# Nanobody variants against a Bacillota thioesterase domain-containing protein

The target was a thioesterase domain-containing protein from Bacillota.

Target sequence: MKRTSYIESPENWVKEFVFYVPVKVRFSETDMFGHMNNTAPFIYFEEARIEFMKSLGIFDIAKSEWQSIPVVADLQCDFHQQIYFDDQLTLYVKVNYIGTTSYDLHYLALNQSNEVCLTGRGRVVQINKDTGKPVEIPQEIKGLLVPK

Starting nanobody (numbered sequentially, not by an antibody scheme): DVQLVESGGGLVQPGGSLRLSCAASGFTDSIINQGWFRQAPGKEREFIGAILVIFGRTQYAISERGRFTISRDNSKNTLYLQMNSLRPEDTAVYYCAANDRLSSDSRSPSEFDYWGQGTLVTVSS

All structures and binding effects were computational predictions, not experimental measurements.

## 1. L52N

For the L52N variant, predicted binding strength fell sharply against the starting design, which remained the reference. Binder L52, in CDR2, had rested against target N114, and with asparagine there the nanobody could not be placed reliably. Asparagine is close to leucine in size but polar, so the site may have needed a nonpolar side chain.

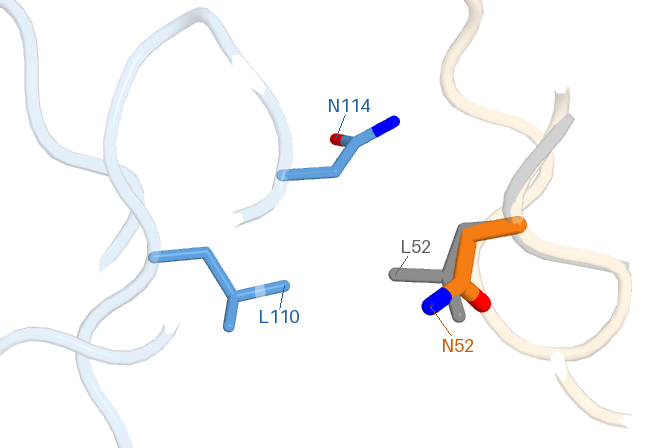
L52N laid onto the reference pose near target L110 and N114, with the old side chain gray, the new one orange and target residues blue. These views use one predicted model apiece and draw its polar contacts as dashes; some don't hold up in repeat predictions, and the text doesn't count them.

## 2. S106H

On a quick computational pass, S106H seemed to hurt binding badly. In the reference, S106 in the binder's CDR3 hydrogen-bonded to the backbone of target S113 and lay against target E115, bonding to it through both side chain and backbone. The variant had no dependable binding mode, possibly because an imidazole ring could not fit where the small hydroxyl had.

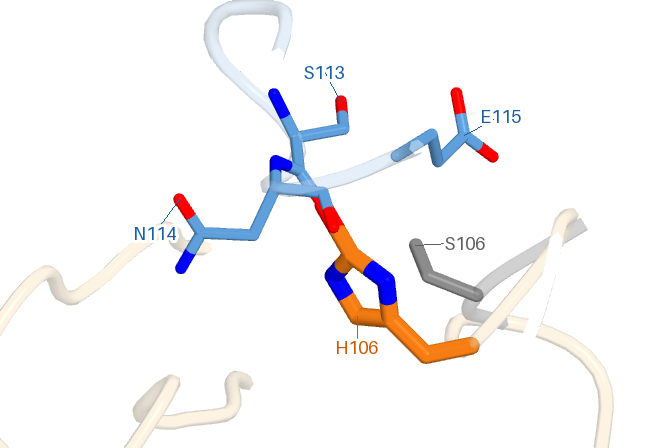
S106H with target S113, N114 and E115.

## 3. D105S

With D105S present, the binder's hold on the target was predicted to loosen greatly. Binder D105, in CDR3, sat close to target E115, so removing one of two neighboring negative charges might have looked helpful. Instead the modelled complex became uncertain, a result the contacts did not explain.

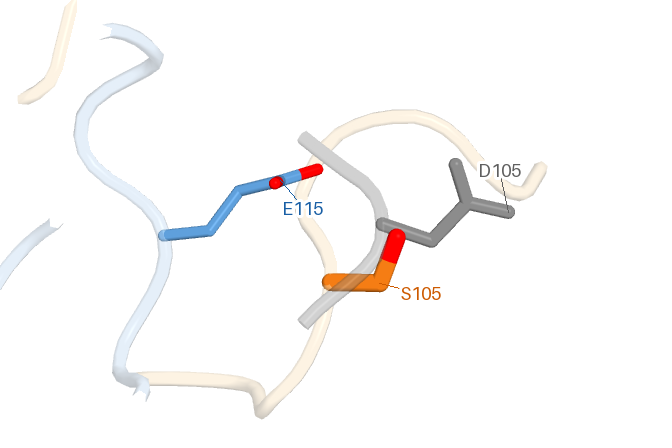
D105S with target E115.

## 4. S106P

In this model, S106P appeared to leave the binder far worse at binding the target, with no reliable placement. Proline has neither a hydroxyl nor a backbone NH, so it probably could not reproduce serine's hydrogen bonds to target S113 and E115. Together with S106H, this suggested a need for a small residue able to donate hydrogen bonds.

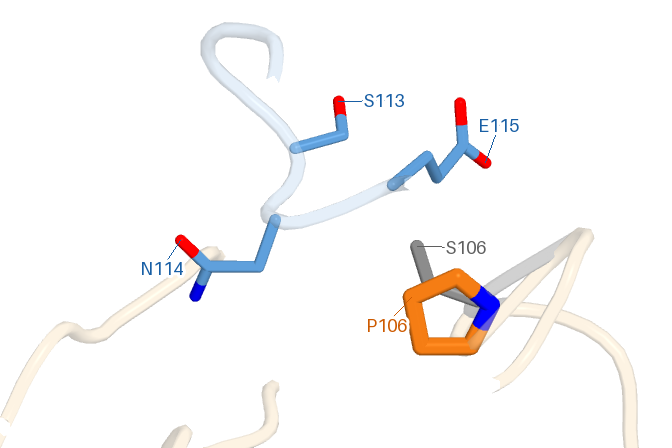
S106P laid onto the reference pose near target S113, N114 and E115.

## 5. L52I

For the L52I variant, computed binding strength shrank severely. The complex was too uncertain to show whether the contact with target N114 survived. Isoleucine is nonpolar like leucine but branches closer to the backbone, so shape apparently mattered at binder position 52 as well as polarity.

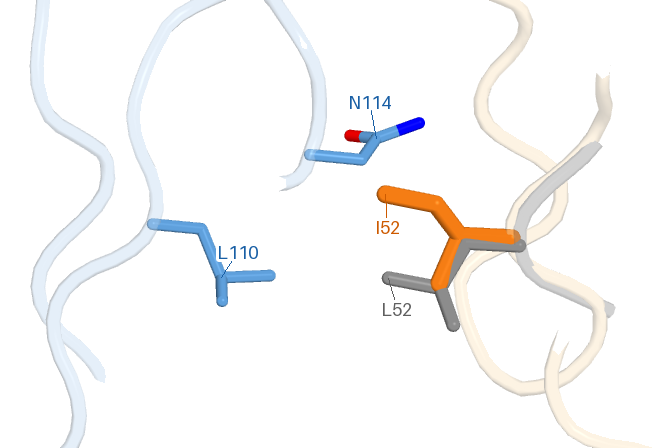
L52I laid onto the reference pose near target L110 and N114.

## 6. T58L+R107H

At first pass, T58L+R107H seemed to help predicted binding, and this design became the reference. Binder position 58, in CDR2, only grazed target N114 as either threonine or leucine. In CDR3, R107 had hydrogen-bonded to target S113, whereas H107 made no lasting contact.

Elsewhere, binder R57 gained packing against target L110, and binder Q59 lost its hydrogen bond to the backbone of target S113. These changes did not readily explain the gain, and this design alone could not assign it to either mutation.

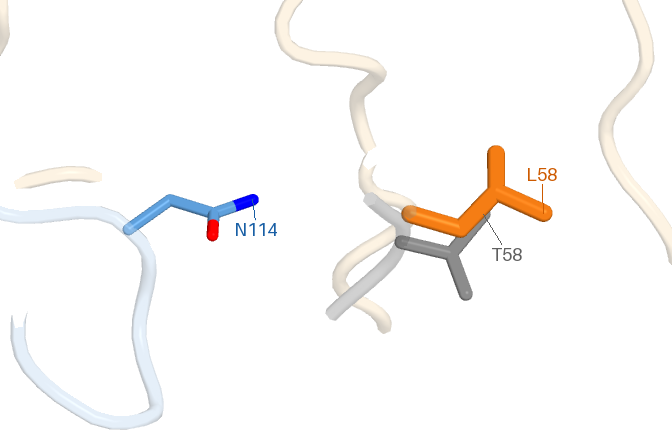
T58L with target N114.

## 7. I54K+D100T

Once I54K+D100T was present, the binder's modelled hold loosened drastically, and its position on the target became unclear. Binder I54, in CDR2, had leaned on target K15, while D100, in CDR3, had only brushed target E11. A new lysine beside target K15 could have caused charge repulsion, but the effects of the two mutations were not separated.

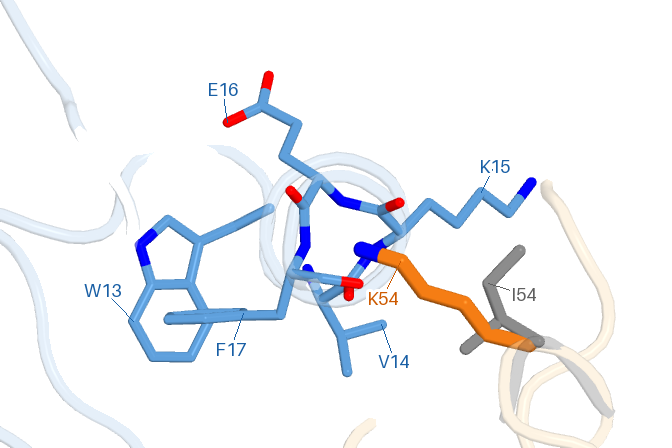
I54K laid onto the reference pose near target W13, V14, K15, E16 and F17.

## 8. R57M

R57M appeared to leave the modelled binder much worse at binding the target. R57, in the binder's CDR2, had hydrogen-bonded to target T90, N114 and the backbone of N111, and had packed against target L110 and N114. Its own backbone also bonded to N114.

No convincing complex emerged with methionine. That side chain is long and flexible but lacks the guanidinium group, so the loss of arginine's side-chain hydrogen bonds was a likely cause.

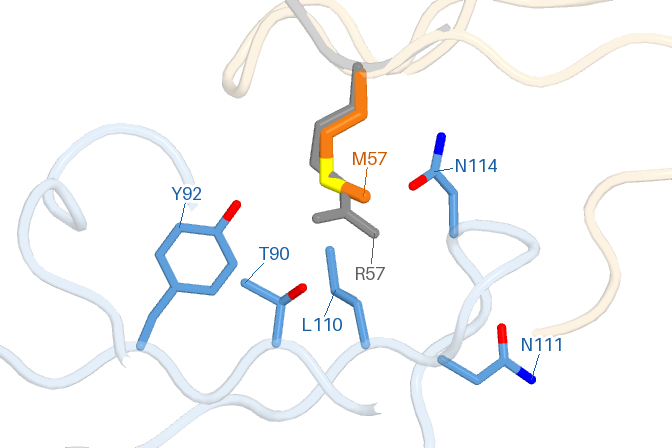
R57M laid onto the reference pose near target T90, Y92, L110, N111 and N114.

## 9. I32M

For the I32M variant, expected binding strength dropped steeply. Binder I32, in CDR1, had packed against target E11, and methionine reached both E11 and V14. In the binder's CDR3, however, S104 lost its backbone hydrogen bond to target Q81, and S106 stopped packing against target E115. The longer side chain may have shifted the nanobody, adding a local contact at the expense of another loop.

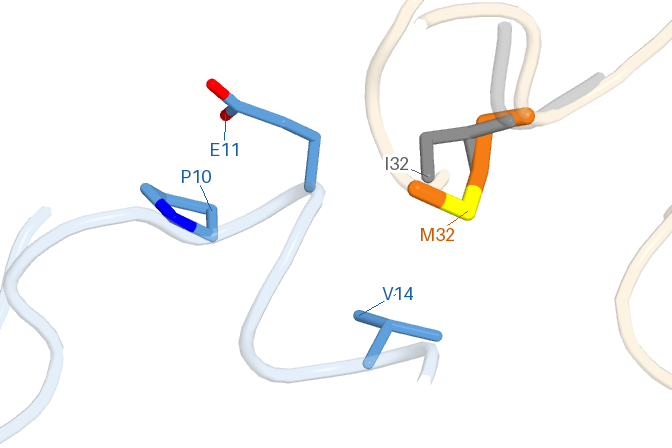
I32M with target P10, E11 and V14.

## 10. S104T

A quick look at the prediction suggested that S104T helped binding, and it joined T58L+R107H in the reference. Serine and threonine at this CDR3 position made the same backbone hydrogen bond to target Q81, so the contacts did not account for the improvement. Threonine keeps the hydroxyl and adds a methyl group, which might have steadied the loop.

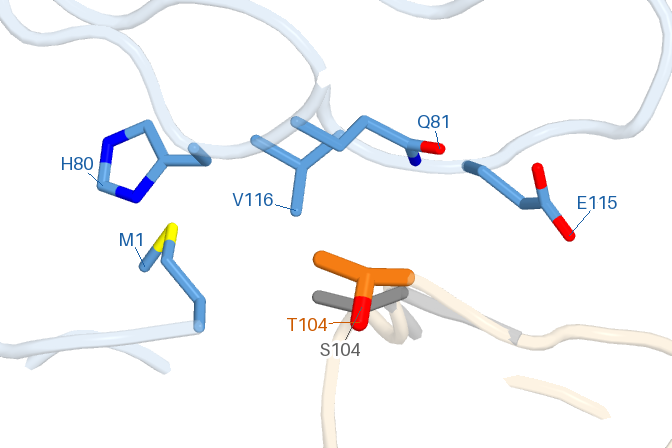
S104T with target M1, H80, Q81, E115 and V116.

## 11. T104P+H107Q

With T104P+H107Q in place, the binder's grip was predicted to weaken greatly, and no trustworthy bound arrangement was found. Binder T104 had bonded to target Q81 through its backbone, while H107 had no consistent partner on the target. Proline could have distorted the CDR3 backbone, although a contribution from H107Q could not be excluded.

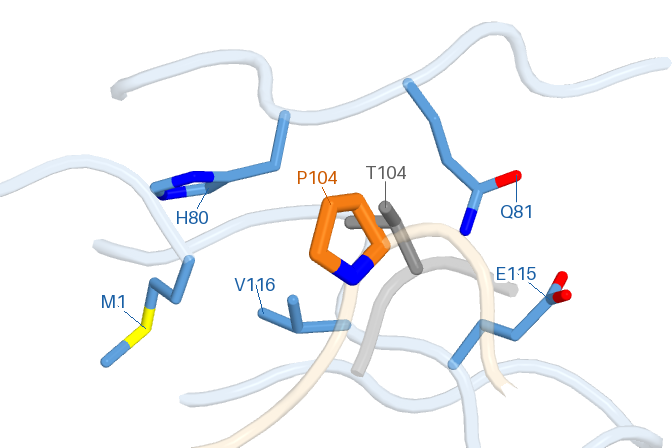
T104P with target M1, H80, Q81, E115 and V116.

## 12. L58T

In this model, L58T appeared to leave the binder better at binding the target. It restored the starting residue, so the new reference carried only S104T+R107H. Binder position 58 still made just a glancing contact with target N114, and binder R57 lost its packing against target L110, neither of which explained the gain.

Leucine was thus unnecessary, at least alongside T104. This hinted that R107H had been the useful part of design 6, although it was never tested alone.

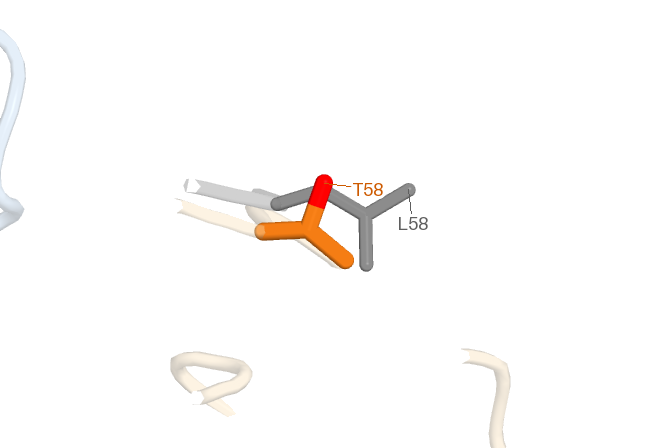
L58T, with no target residue close enough to be drawn.

## 13. N33E+Q59Y

For the N33E+Q59Y variant, predicted binding strength shrank markedly, and the interface could not be defined with confidence. Binder N33, in CDR1, had made no stable contact, while Q59, in CDR2, had lain against target S113 and N114. The added charge, the larger ring or both could have been responsible.

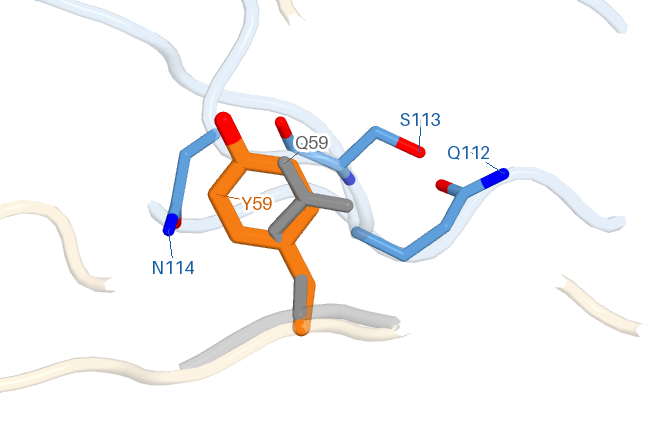
Q59Y from N33E+Q59Y, laid onto the reference pose near target Q112, S113 and N114.

## 14. Q59Y

On a pass of its own, Q59Y seemed to hurt predicted binding. Tyrosine packed against target S113 and N114 as glutamine had, but binder T104 lost the contact it made with target H80 in the current reference. The bulkier ring may have altered how the nanobody sat. The decline was smaller than in design 13, which suggested that N33E had added to the damage there.

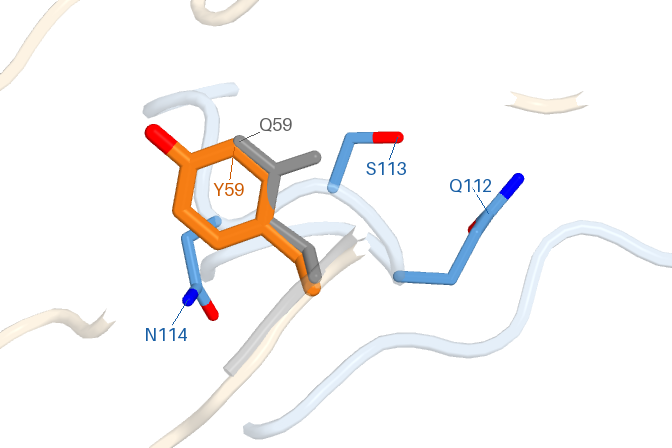
Q59Y with target Q112, S113 and N114.

## 15. T104V

With T104V present, the binder's computed hold loosened severely. Binder T104 had rested on target H80, whereas V104 made a backbone hydrogen bond to target Q81 instead. Valine has nearly the shape of threonine, with a methyl in place of the hydroxyl. Taken with S104T, this suggested that the position benefited from a hydroxyl and a branched side chain together.

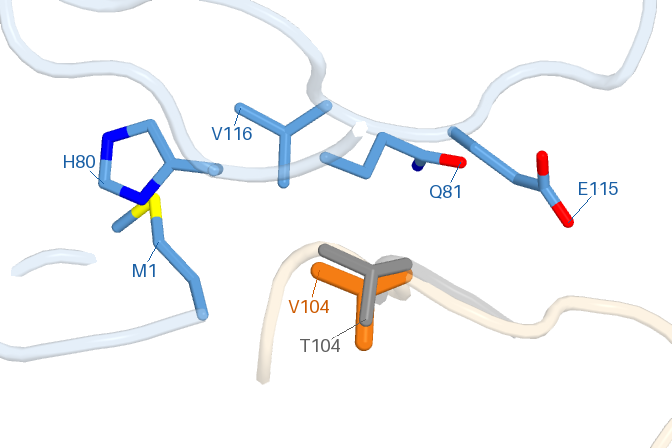
T104V with target M1, H80, Q81, E115 and V116.

## 16. L52P

In the prediction, L52P appeared to leave the binder far poorer at binding the target. Binder L52 had packed against target N114, and the proline variant settled into no clear binding mode. Proline has less reach and constrains the backbone, so, like asparagine and isoleucine, it probably could not reproduce leucine's fit.

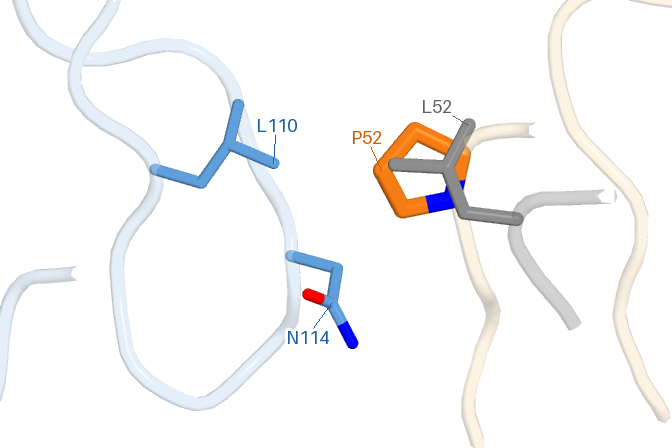
L52P laid onto the reference pose near target L110 and N114.

## Best design

Design 12, which differed from the start by S104T+R107H, was the best of the series. Its predicted binding was far better than that of the starting nanobody, and its interface was modelled with confidence.

Final sequence: DVQLVESGGGLVQPGGSLRLSCAASGFTDSIINQGWFRQAPGKEREFIGAILVIFGRTQYAISERGRFTISRDNSKNTLYLQMNSLRPEDTAVYYCAANDRLSTDSHSPSEFDYWGQGTLVTVSS

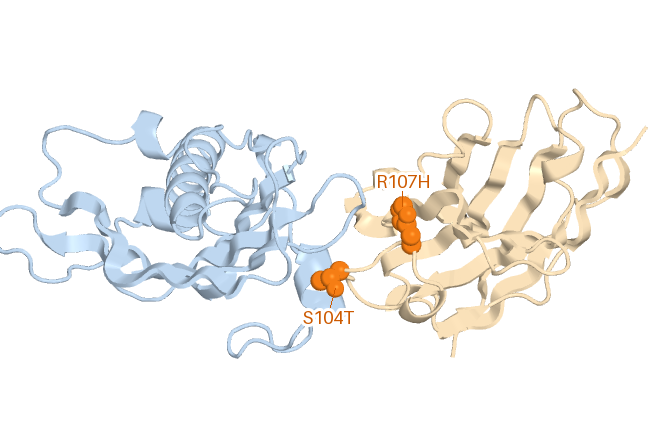
The whole final complex, with the target pale blue, the binder pale orange and the S104T+R107H side chains as orange spheres.

## What the target wanted from a binder

The predictions favored an interface carried by CDR2 and CDR3. Its nonpolar part used an aromatic residue, binder F55, against target V14, F17, Y92 and L110, and an aliphatic one, binder L102, against target V14, L108, L110 and V116. Neither was varied, so their importance was inferred from contacts alone. The same held for the backbone hydrogen bonds from binder D29 to target K15 and from binder S103 to target V116.

Around the target loop from N111 to V116, the predictions favored specific shapes and hydrogen bonds. The binder did best with arginine at 57 to reach target T90, N111 and N114, and a small serine at 106 to engage target S113 and E115. Leucine at binder position 52 and glutamine at 59 supplied packing. Elsewhere on the binder, the preferred residues were threonine at 104 against target H80, isoleucine at 32 against target E11, and threonine at 58. Histidine was accommodated at 107 without a steady contact.

The predictions argued against proline at binder positions 52 and 106, longer or bulkier residues at 32, 59 and 106, and removal of the polar group at 57 or 104. I54K+D100T and T104P+H107Q were disfavored as pairs, and N33E was suspect. Even the conservative L52I and the charge-relieving D105S carried large predicted penalties.